# Editing a minibinder against a bacterial 8-oxo-dGTP diphosphatase

The target, 8-oxo-dGTP diphosphatase: MSKDPAEKFTRVSIAAILRPSNPAEHEPAAVLAAWRPESSIRGGVWELPGGKIDPGETAAQAAVREVREELEIDIRAGDSIGVAEDIDEDLQRERHVHVEAVMATLVGDEPVDGARTWRWIPIDRLHEFEWPRANRALNRMLQARFDVEPAEESD

The starting binder: MSPAERALAAVLAAMAEHRAHLKREAKARGMPYPDYLFSTSKEDRRHYLALNKARDDLRELLAQ

Here is the predicted structure of the unmutated complex.
Amino acid sequence: MSKDPAEKFTRVSIAAILRPSNPAEHEPAAVLAAWRPESSIRGGVWELPGGKIDPGETAAQAAVREVREELEIDIRAGDSIGVAEDIDEDLQRERHVHVEAVMATLVGDEPVDGARTWRWIPIDRLHEFEWPRANRALNRMLQARFDVEPAEESD
Amino acid sequence: MSPAERALAAVLAAMAEHRAHLKREAKARGMPYPDYLFSTSKEDRRHYLALNKARDDLRELLAQ
């Protein structure tokens, strides 16, 4: 019998590239986010950088490779934050997507200005911005690691 | 269309209008839109958070 296709889903890795807090400068802990241009399919949102995991790669290896390709920076990827599932509705097609987020730190300099729009987003403010669906779930897992409760609108 | 589906459609339309408002504000200030998102007013942020929560709640309801 020929090899039977496994369940069809796409594995994706994204990197939570961290900047530690700096209380002396009133800088909270933050994650590096890249802007997905509005011209892109499902654009006009922030995203944690990453991409598809190639055969034979770990999520950490994929994160390092994809971040280098997208932002021209090096990172050291560490422990998994978790996995979120989603349905990729791009191109009017349903695909099951498994998104794994990994903790990471910069090795060297921040991305070059003007290559892609990017920002440090404070971890306690992630909910204030628009993210892809699976990324929102992973953002909450990241926030839990930093003892940040999901915000509710209150004055 | 169910009442929840109509409500979700209305929230999505309100979110699109809010984005258009923010883009007009960014343009008036000569700022790229993604940069402007970090200098929005407290009122604009509160408005977005209310819409975002409503969308997510309605999507969760419809998924049941």

All structures and effects described here are model predictions, and none has been checked by experiment.

## Step 1: L37F

What happens when L37, in the binder's second helix, becomes phenylalanine?

L37F scores far below the starting design, which remains the current lead. The leucine rests against the target's W35 and F129, whereas the variant cannot be placed reliably on the target. An aromatic ring might seem a natural partner for these two, but it may not fit the space leucine fills.

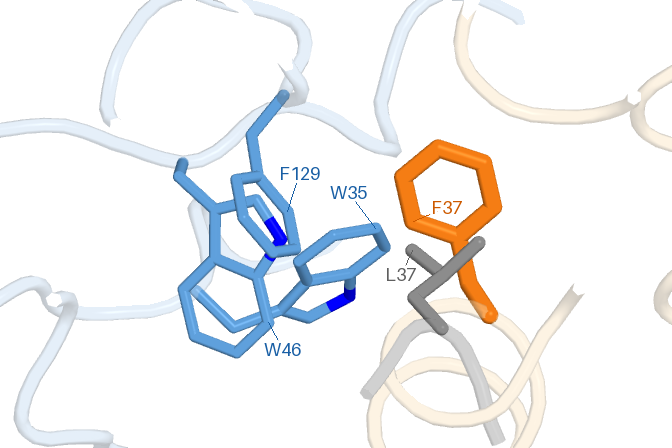
L37F, with the old side chain in gray, the new one in orange, and target residues W35, W46 and F129 in blue. Dashes in these pictures mark polar contacts in a single prediction; the text goes by what most predictions agree on, which may be fewer bonds.

## Step 2: N52M

How does methionine fare in place of N52, in the binder's third helix?

N52M is a poorer predicted binder than the current lead. The asparagine only grazes the target's H127, and the variant's binding mode is uncertain. So light a contact explains little, though a small polar amide may suit this spot better than a longer, nonpolar chain.

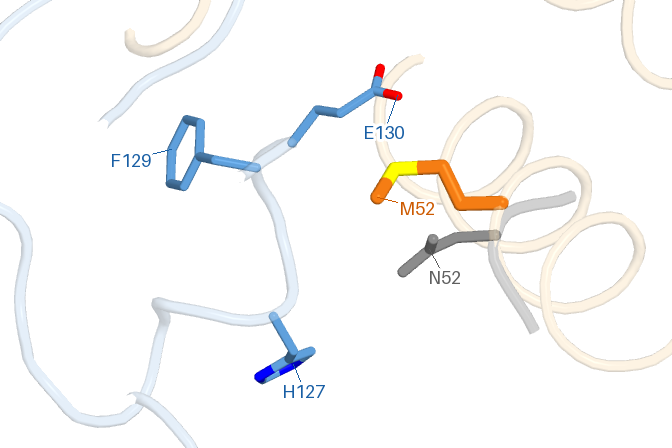
N52M beside target residues H127, F129 and E130.

## Step 3: D35Y

What follows from putting tyrosine at D35, in the binder's second helix?

D35Y is predicted to destabilize the complex greatly. The aspartate forms a salt bridge with R119, on a target strand. Tyrosine's contacts cannot be assigned with confidence, but it removes the negative charge and adds bulk, and either could be costly.

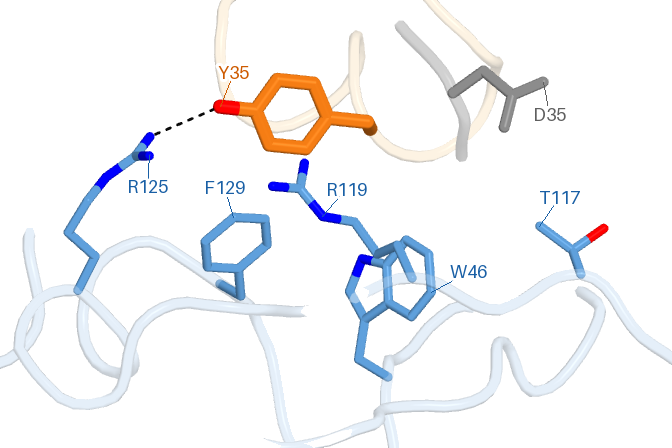
D35Y with target residues including W46, T117 and R119.

## Step 4: D35W

How does tryptophan do at the same position?

D35W underperforms the current lead in silico, though less severely than D35Y. It too gives up the charge that pairs with the target's R119, and it yields no dependable complex. Since the larger ring does less harm, size alone cannot explain the ranking. Loss of the aspartate is a plausible shared cost.

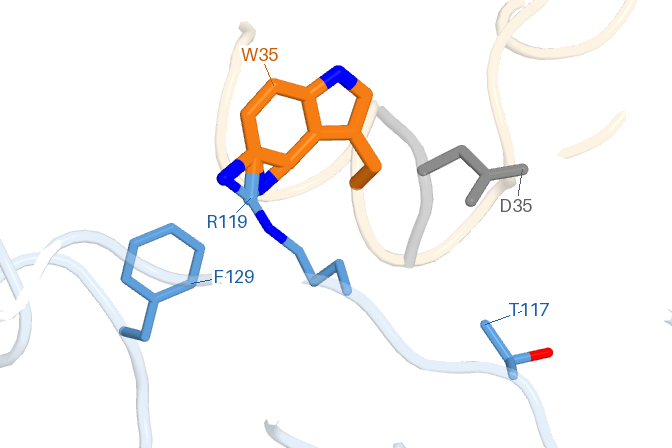
D35W near target residues T117, R119 and F129.

## Step 5: L37Y

What does tyrosine do in place of the binder's L37?

L37Y is expected to be a much weaker binder than the current lead. Leucine's packing against the target's W35 and F129 gives way to an uncertain arrangement. Rings with and without a hydroxyl fare similarly here, suggesting that the trouble lies in their size or flat shape.

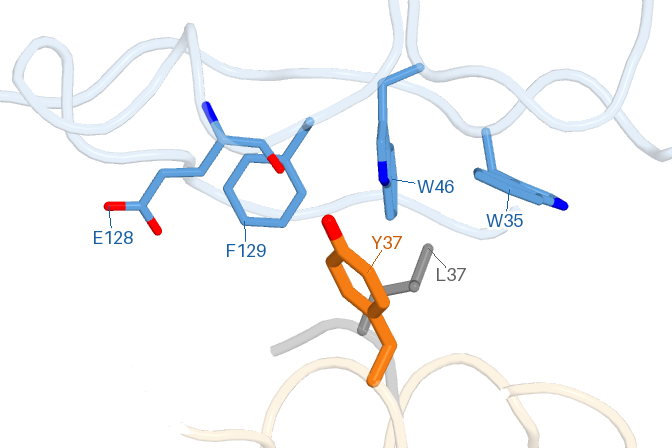
L37Y overlaid on the earlier design's pose, with target residues W35, W46, E128 and F129.

## Step 6: R46G

What is the effect of glycine at R46, in the binder's third helix?

R46G scores below the current lead. The arginine pairs with D155 at the target's C-terminus, and the variant has no well-defined placement. Glycine removes that charge pair, but its flexible backbone also tends to weaken helices, so the salt bridge need not be the cause.

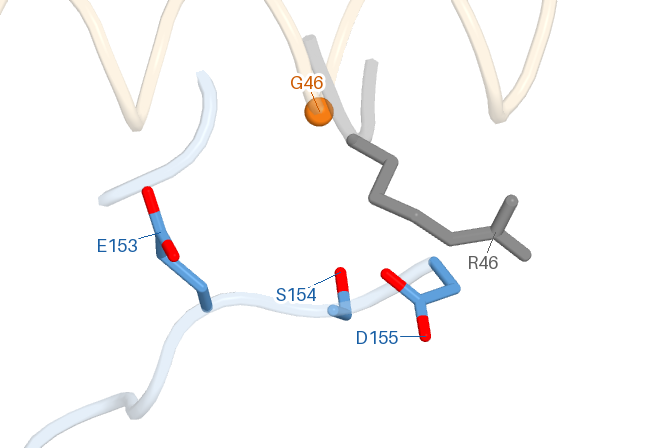
R46G alongside target residues E153, S154 and D155.

## Step 7: R55M

How does the design respond when R55, in the binder's third helix, becomes methionine?

R55M is a far poorer predicted binder. The arginine has mixed surroundings: it forms a salt bridge with the target's E130 but lies near the target's positive R136. Methionine removes attraction and repulsion together. Its own contacts are unresolved, but losing a polar, charged group seems to outweigh any relief.

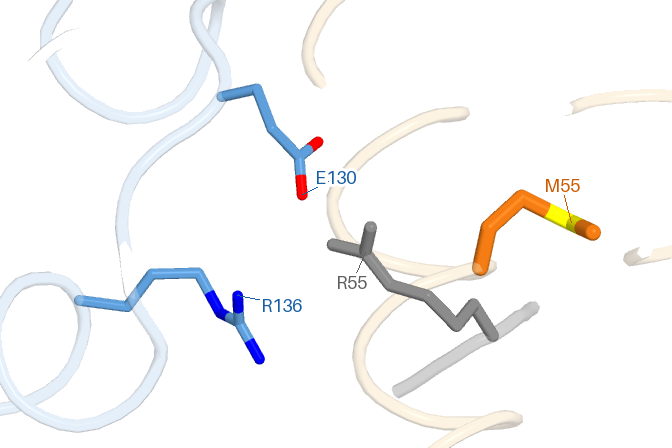
R55M superimposed on the earlier design's pose, with target residues E130 and R136.

## Step 8: Y48N

Where does the design rank with asparagine replacing Y48, in the binder's third helix?

Y48N scores below the current lead. The tyrosine lies against the target's E128 and F129 and hydrogen bonds to E130. The model cannot settle how the variant binds, but asparagine may be too short to replace those contacts, and it is also a poor helix former.

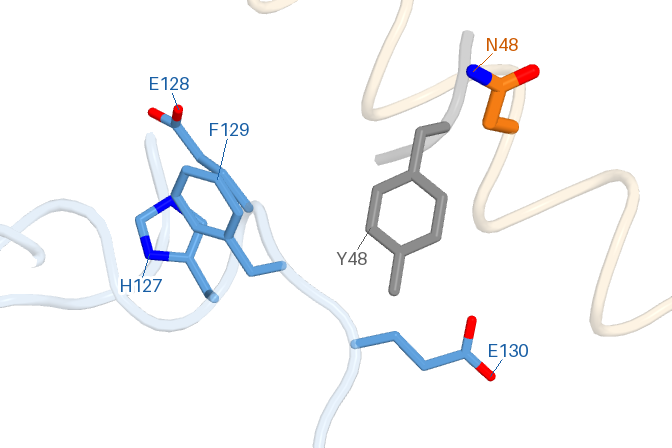
Y48N facing target residues H127, E128, F129 and E130.

## Step 9: R55Y

What comes of tyrosine at the binder's position 55?

R55Y underperforms in silico by a wide margin. Tyrosine cannot reproduce arginine's salt bridge to the target's E130, and no trustworthy arrangement emerges. As with methionine, a largely nonpolar side chain is probably ill suited to the charged patch formed by the target's E130 and R136.

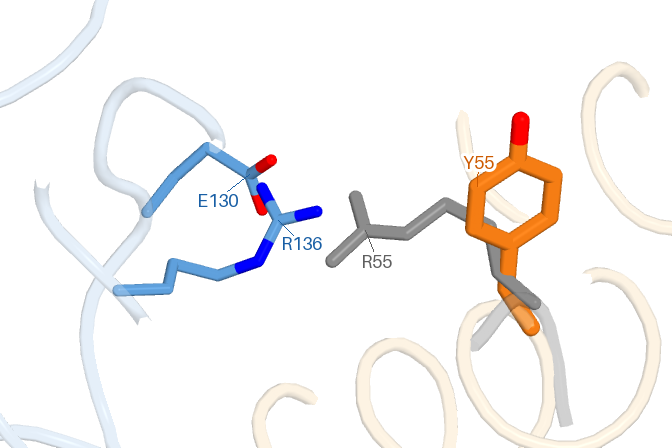
R55Y laid onto the earlier design's pose, near target residues E130 and R136.

## Step 10: K23N

What happens when K23, in the binder's first helix, becomes asparagine?

K23N is predicted to destabilize the complex. The lysine makes a salt bridge with E38 in a target loop. The variant's geometry is uncertain, but a shorter, neutral side chain presumably lacks both the reach and the charge for that pairing.

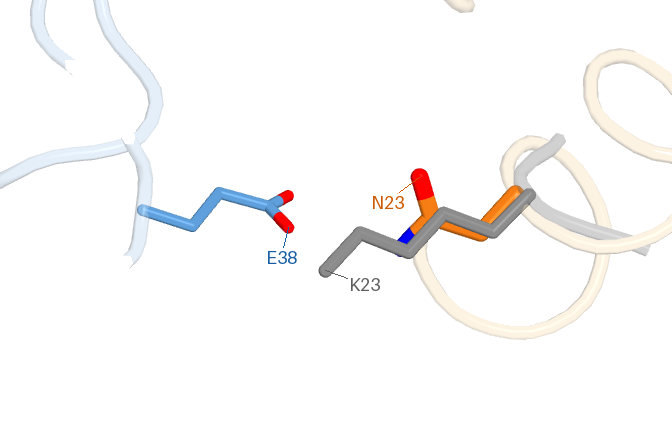
K23N overlaid on the earlier design's pose, with target residue E38.

## Step 11: R55Q

How does glutamine compare with the binder's R55?

R55Q is expected to be a weaker binder than the current lead, by less than R55M or R55Y. Again the charge that pairs with the target's E130 is gone, and the complex is poorly defined. The order of these variants suggests that polarity helps here and that arginine's charge or length helps further.

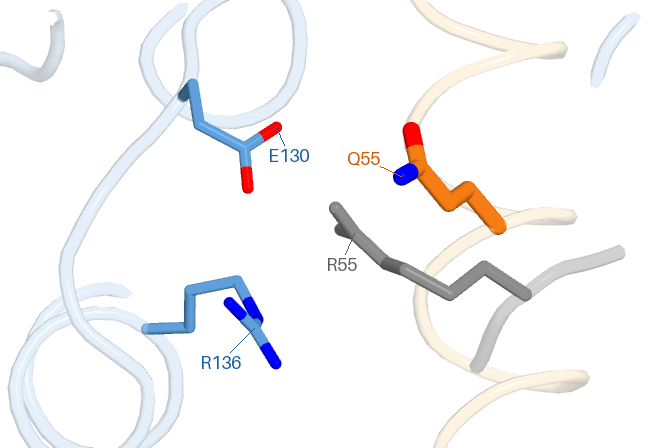
R55Q placed on the earlier design's pose, beside target residues E130 and R136.

## Step 12: F38W

What does exchanging F38 for tryptophan do in the binder's second helix?

F38W is a poorer predicted binder. The phenylalanine nestles among the target's W46, R119, I121 and F129, while tryptophan's position cannot be established. A site lined by these side chains may have too little room for a double ring.

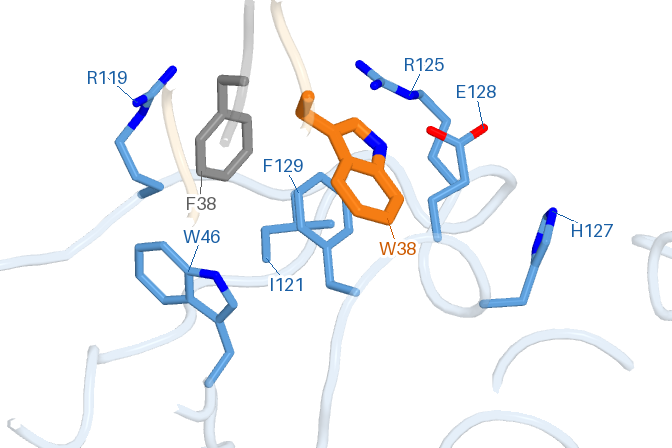
F38W superimposed on the earlier design's pose, with target residues including W46, R119, I121 and F129.

## Step 13: D56W

How does tryptophan fare at D56, in the binder's third helix?

D56W scores far below the current lead, still the starting design. The aspartate forms a salt bridge with R136 on a target helix, and the variant has no reliable binding mode. Trading a small acid for a bulky, neutral ring probably spoils the charge match with this arginine-rich surface.

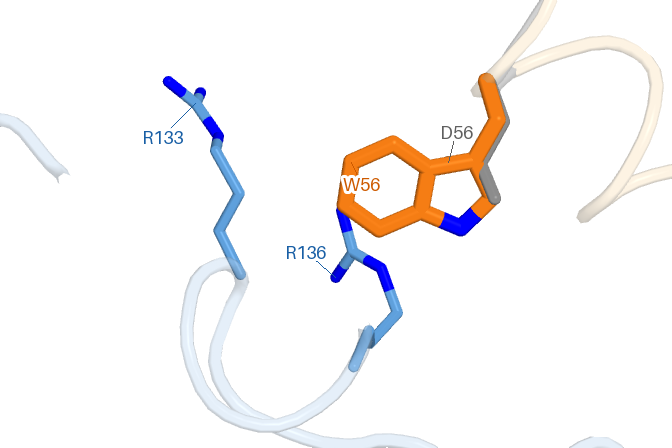
D56W laid onto the earlier design's pose, with target residues R133 and R136.

## Step 14: Y48Q

What is the effect of glutamine in place of the binder's Y48?

Y48Q scores far above the starting design and becomes the current lead. Tyrosine's packing against the target's E128 and F129 and its hydrogen bond to E130 are gone, and glutamine merely brushes E128 and E130. One helical turn away, however, the binder's N52 gains a hydrogen bond to the backbone of the target's H127.

Removing the ring may let the helix settle more favorably. That cannot be the whole explanation, because Y48N also removes it and underperforms. Glutamine's extra length and greater helix propensity may make the difference.

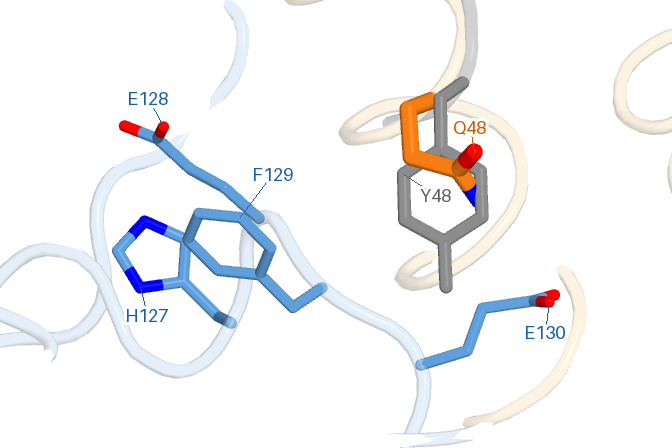
Y48Q with target residues H127, E128, F129 and E130.

## Step 15: L49I

With Y48Q in place, what happens when the neighboring L49 becomes isoleucine?

L49I is a much better predicted binder, making Y48Q/L49I the current lead. In the Y48Q design, leucine packs against the target's H127 alone, whereas isoleucine meets both H127 and E128. The binder's K42 also gains a salt bridge to the target's D155. The two side chains are isomers, so shape is the likely cause: branching nearer the backbone may fit this surface better.

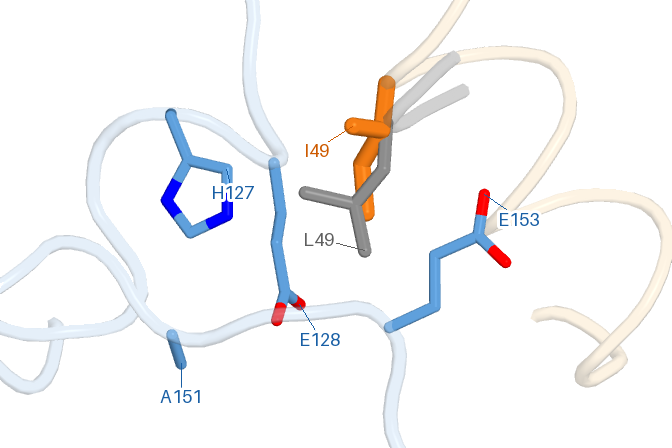
L49I among target residues H127, E128, A151 and E153.

## Step 16: R46N

How does asparagine do at the binder's position 46?

R46N scores about level with the current lead and is not carried forward. In that lead, the arginine lies against the target's E153 and forms salt bridges with E153 and D155. Asparagine makes no lasting contact, and the bridge from the binder's K42 to D155 disappears too.

These pairings with the target's tail seem to contribute little, perhaps because it is mobile and exposed to water. The cost of R46G may therefore reflect glycine's effect on the helix, although the two edits are made in different backgrounds.

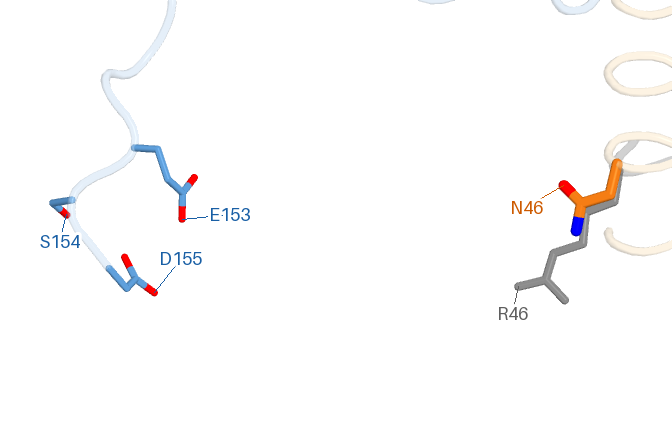
R46N near target residues E153, S154 and D155.

## Step 17: R59E

What follows from replacing R59 with glutamate, in the binder's third helix?

R59E outperforms the current lead in silico and is kept. The arginine sits close to the target's R133 and R136, which share its positive charge, while glutamate forms a salt bridge with R136. The gain probably comes from turning repulsion into attraction.

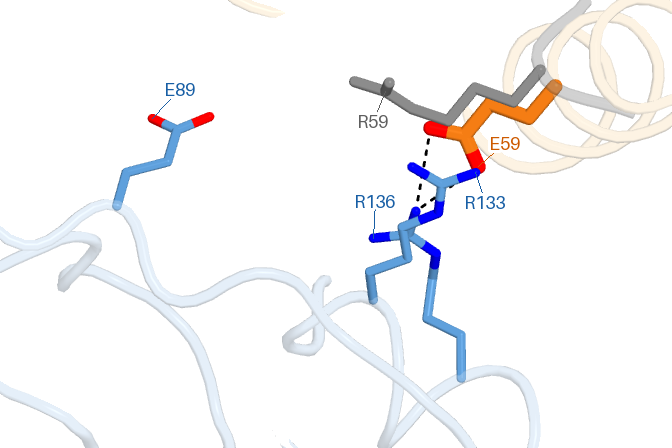
R59E with target residues E89, R133 and R136.

## What this target wants from a binder

The best design overall is Y48Q/L49I/R59E, a far better predicted binder than the start: MSPAERALAAVLAAMAEHRAHLKREAKARGMPYPDYLFSTSKEDRRHQIALNKARDDLEELLAQ

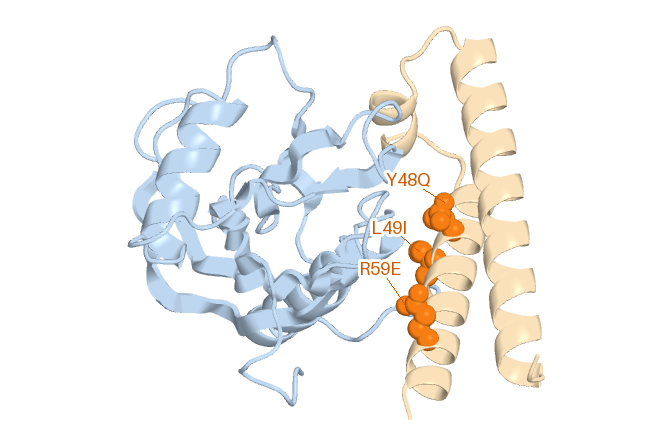
The whole final complex, with the target in pale blue, the binder in pale orange, and side chains that differ from the start as orange spheres.

The predictions favor a closely fitted hydrophobic patch on the binder's second helix. Y33, P34 and L37 cover the target's W35, L37 also meets its F129, and the binder's F38 sits among the target's W46, R119, I121 and F129. Leucine at 37 and phenylalanine at 38 outrank the larger aromatics tried, while positions 33 and 34 are untested.

Along target residues 127 to 130, they favor moderately sized binder side chains: glutamine at 48, isoleucine at 49 and asparagine at 52. In the final model, that asparagine hydrogen bonds to the backbone of the target's H127 and F129.

Elsewhere they mostly favor complementary charges. The binder's K23 pairs with the target's E38, and its R19 with the target's E130. Its D56 and E59 both pair with the target's R136, with D56 also reaching R140. The binder's D35 and R55 outrank every replacement tried in the starting design, although neither keeps its original salt bridge in the final model. Pairing with the target's acidic tail appears dispensable.

The predictions argue against aromatic rings at binder positions 35, 37, 55 and 56, tryptophan at 38, glycine at 46, asparagine at 23 or 48, methionine at 52, neutral residues at 55, and a positive charge at 59.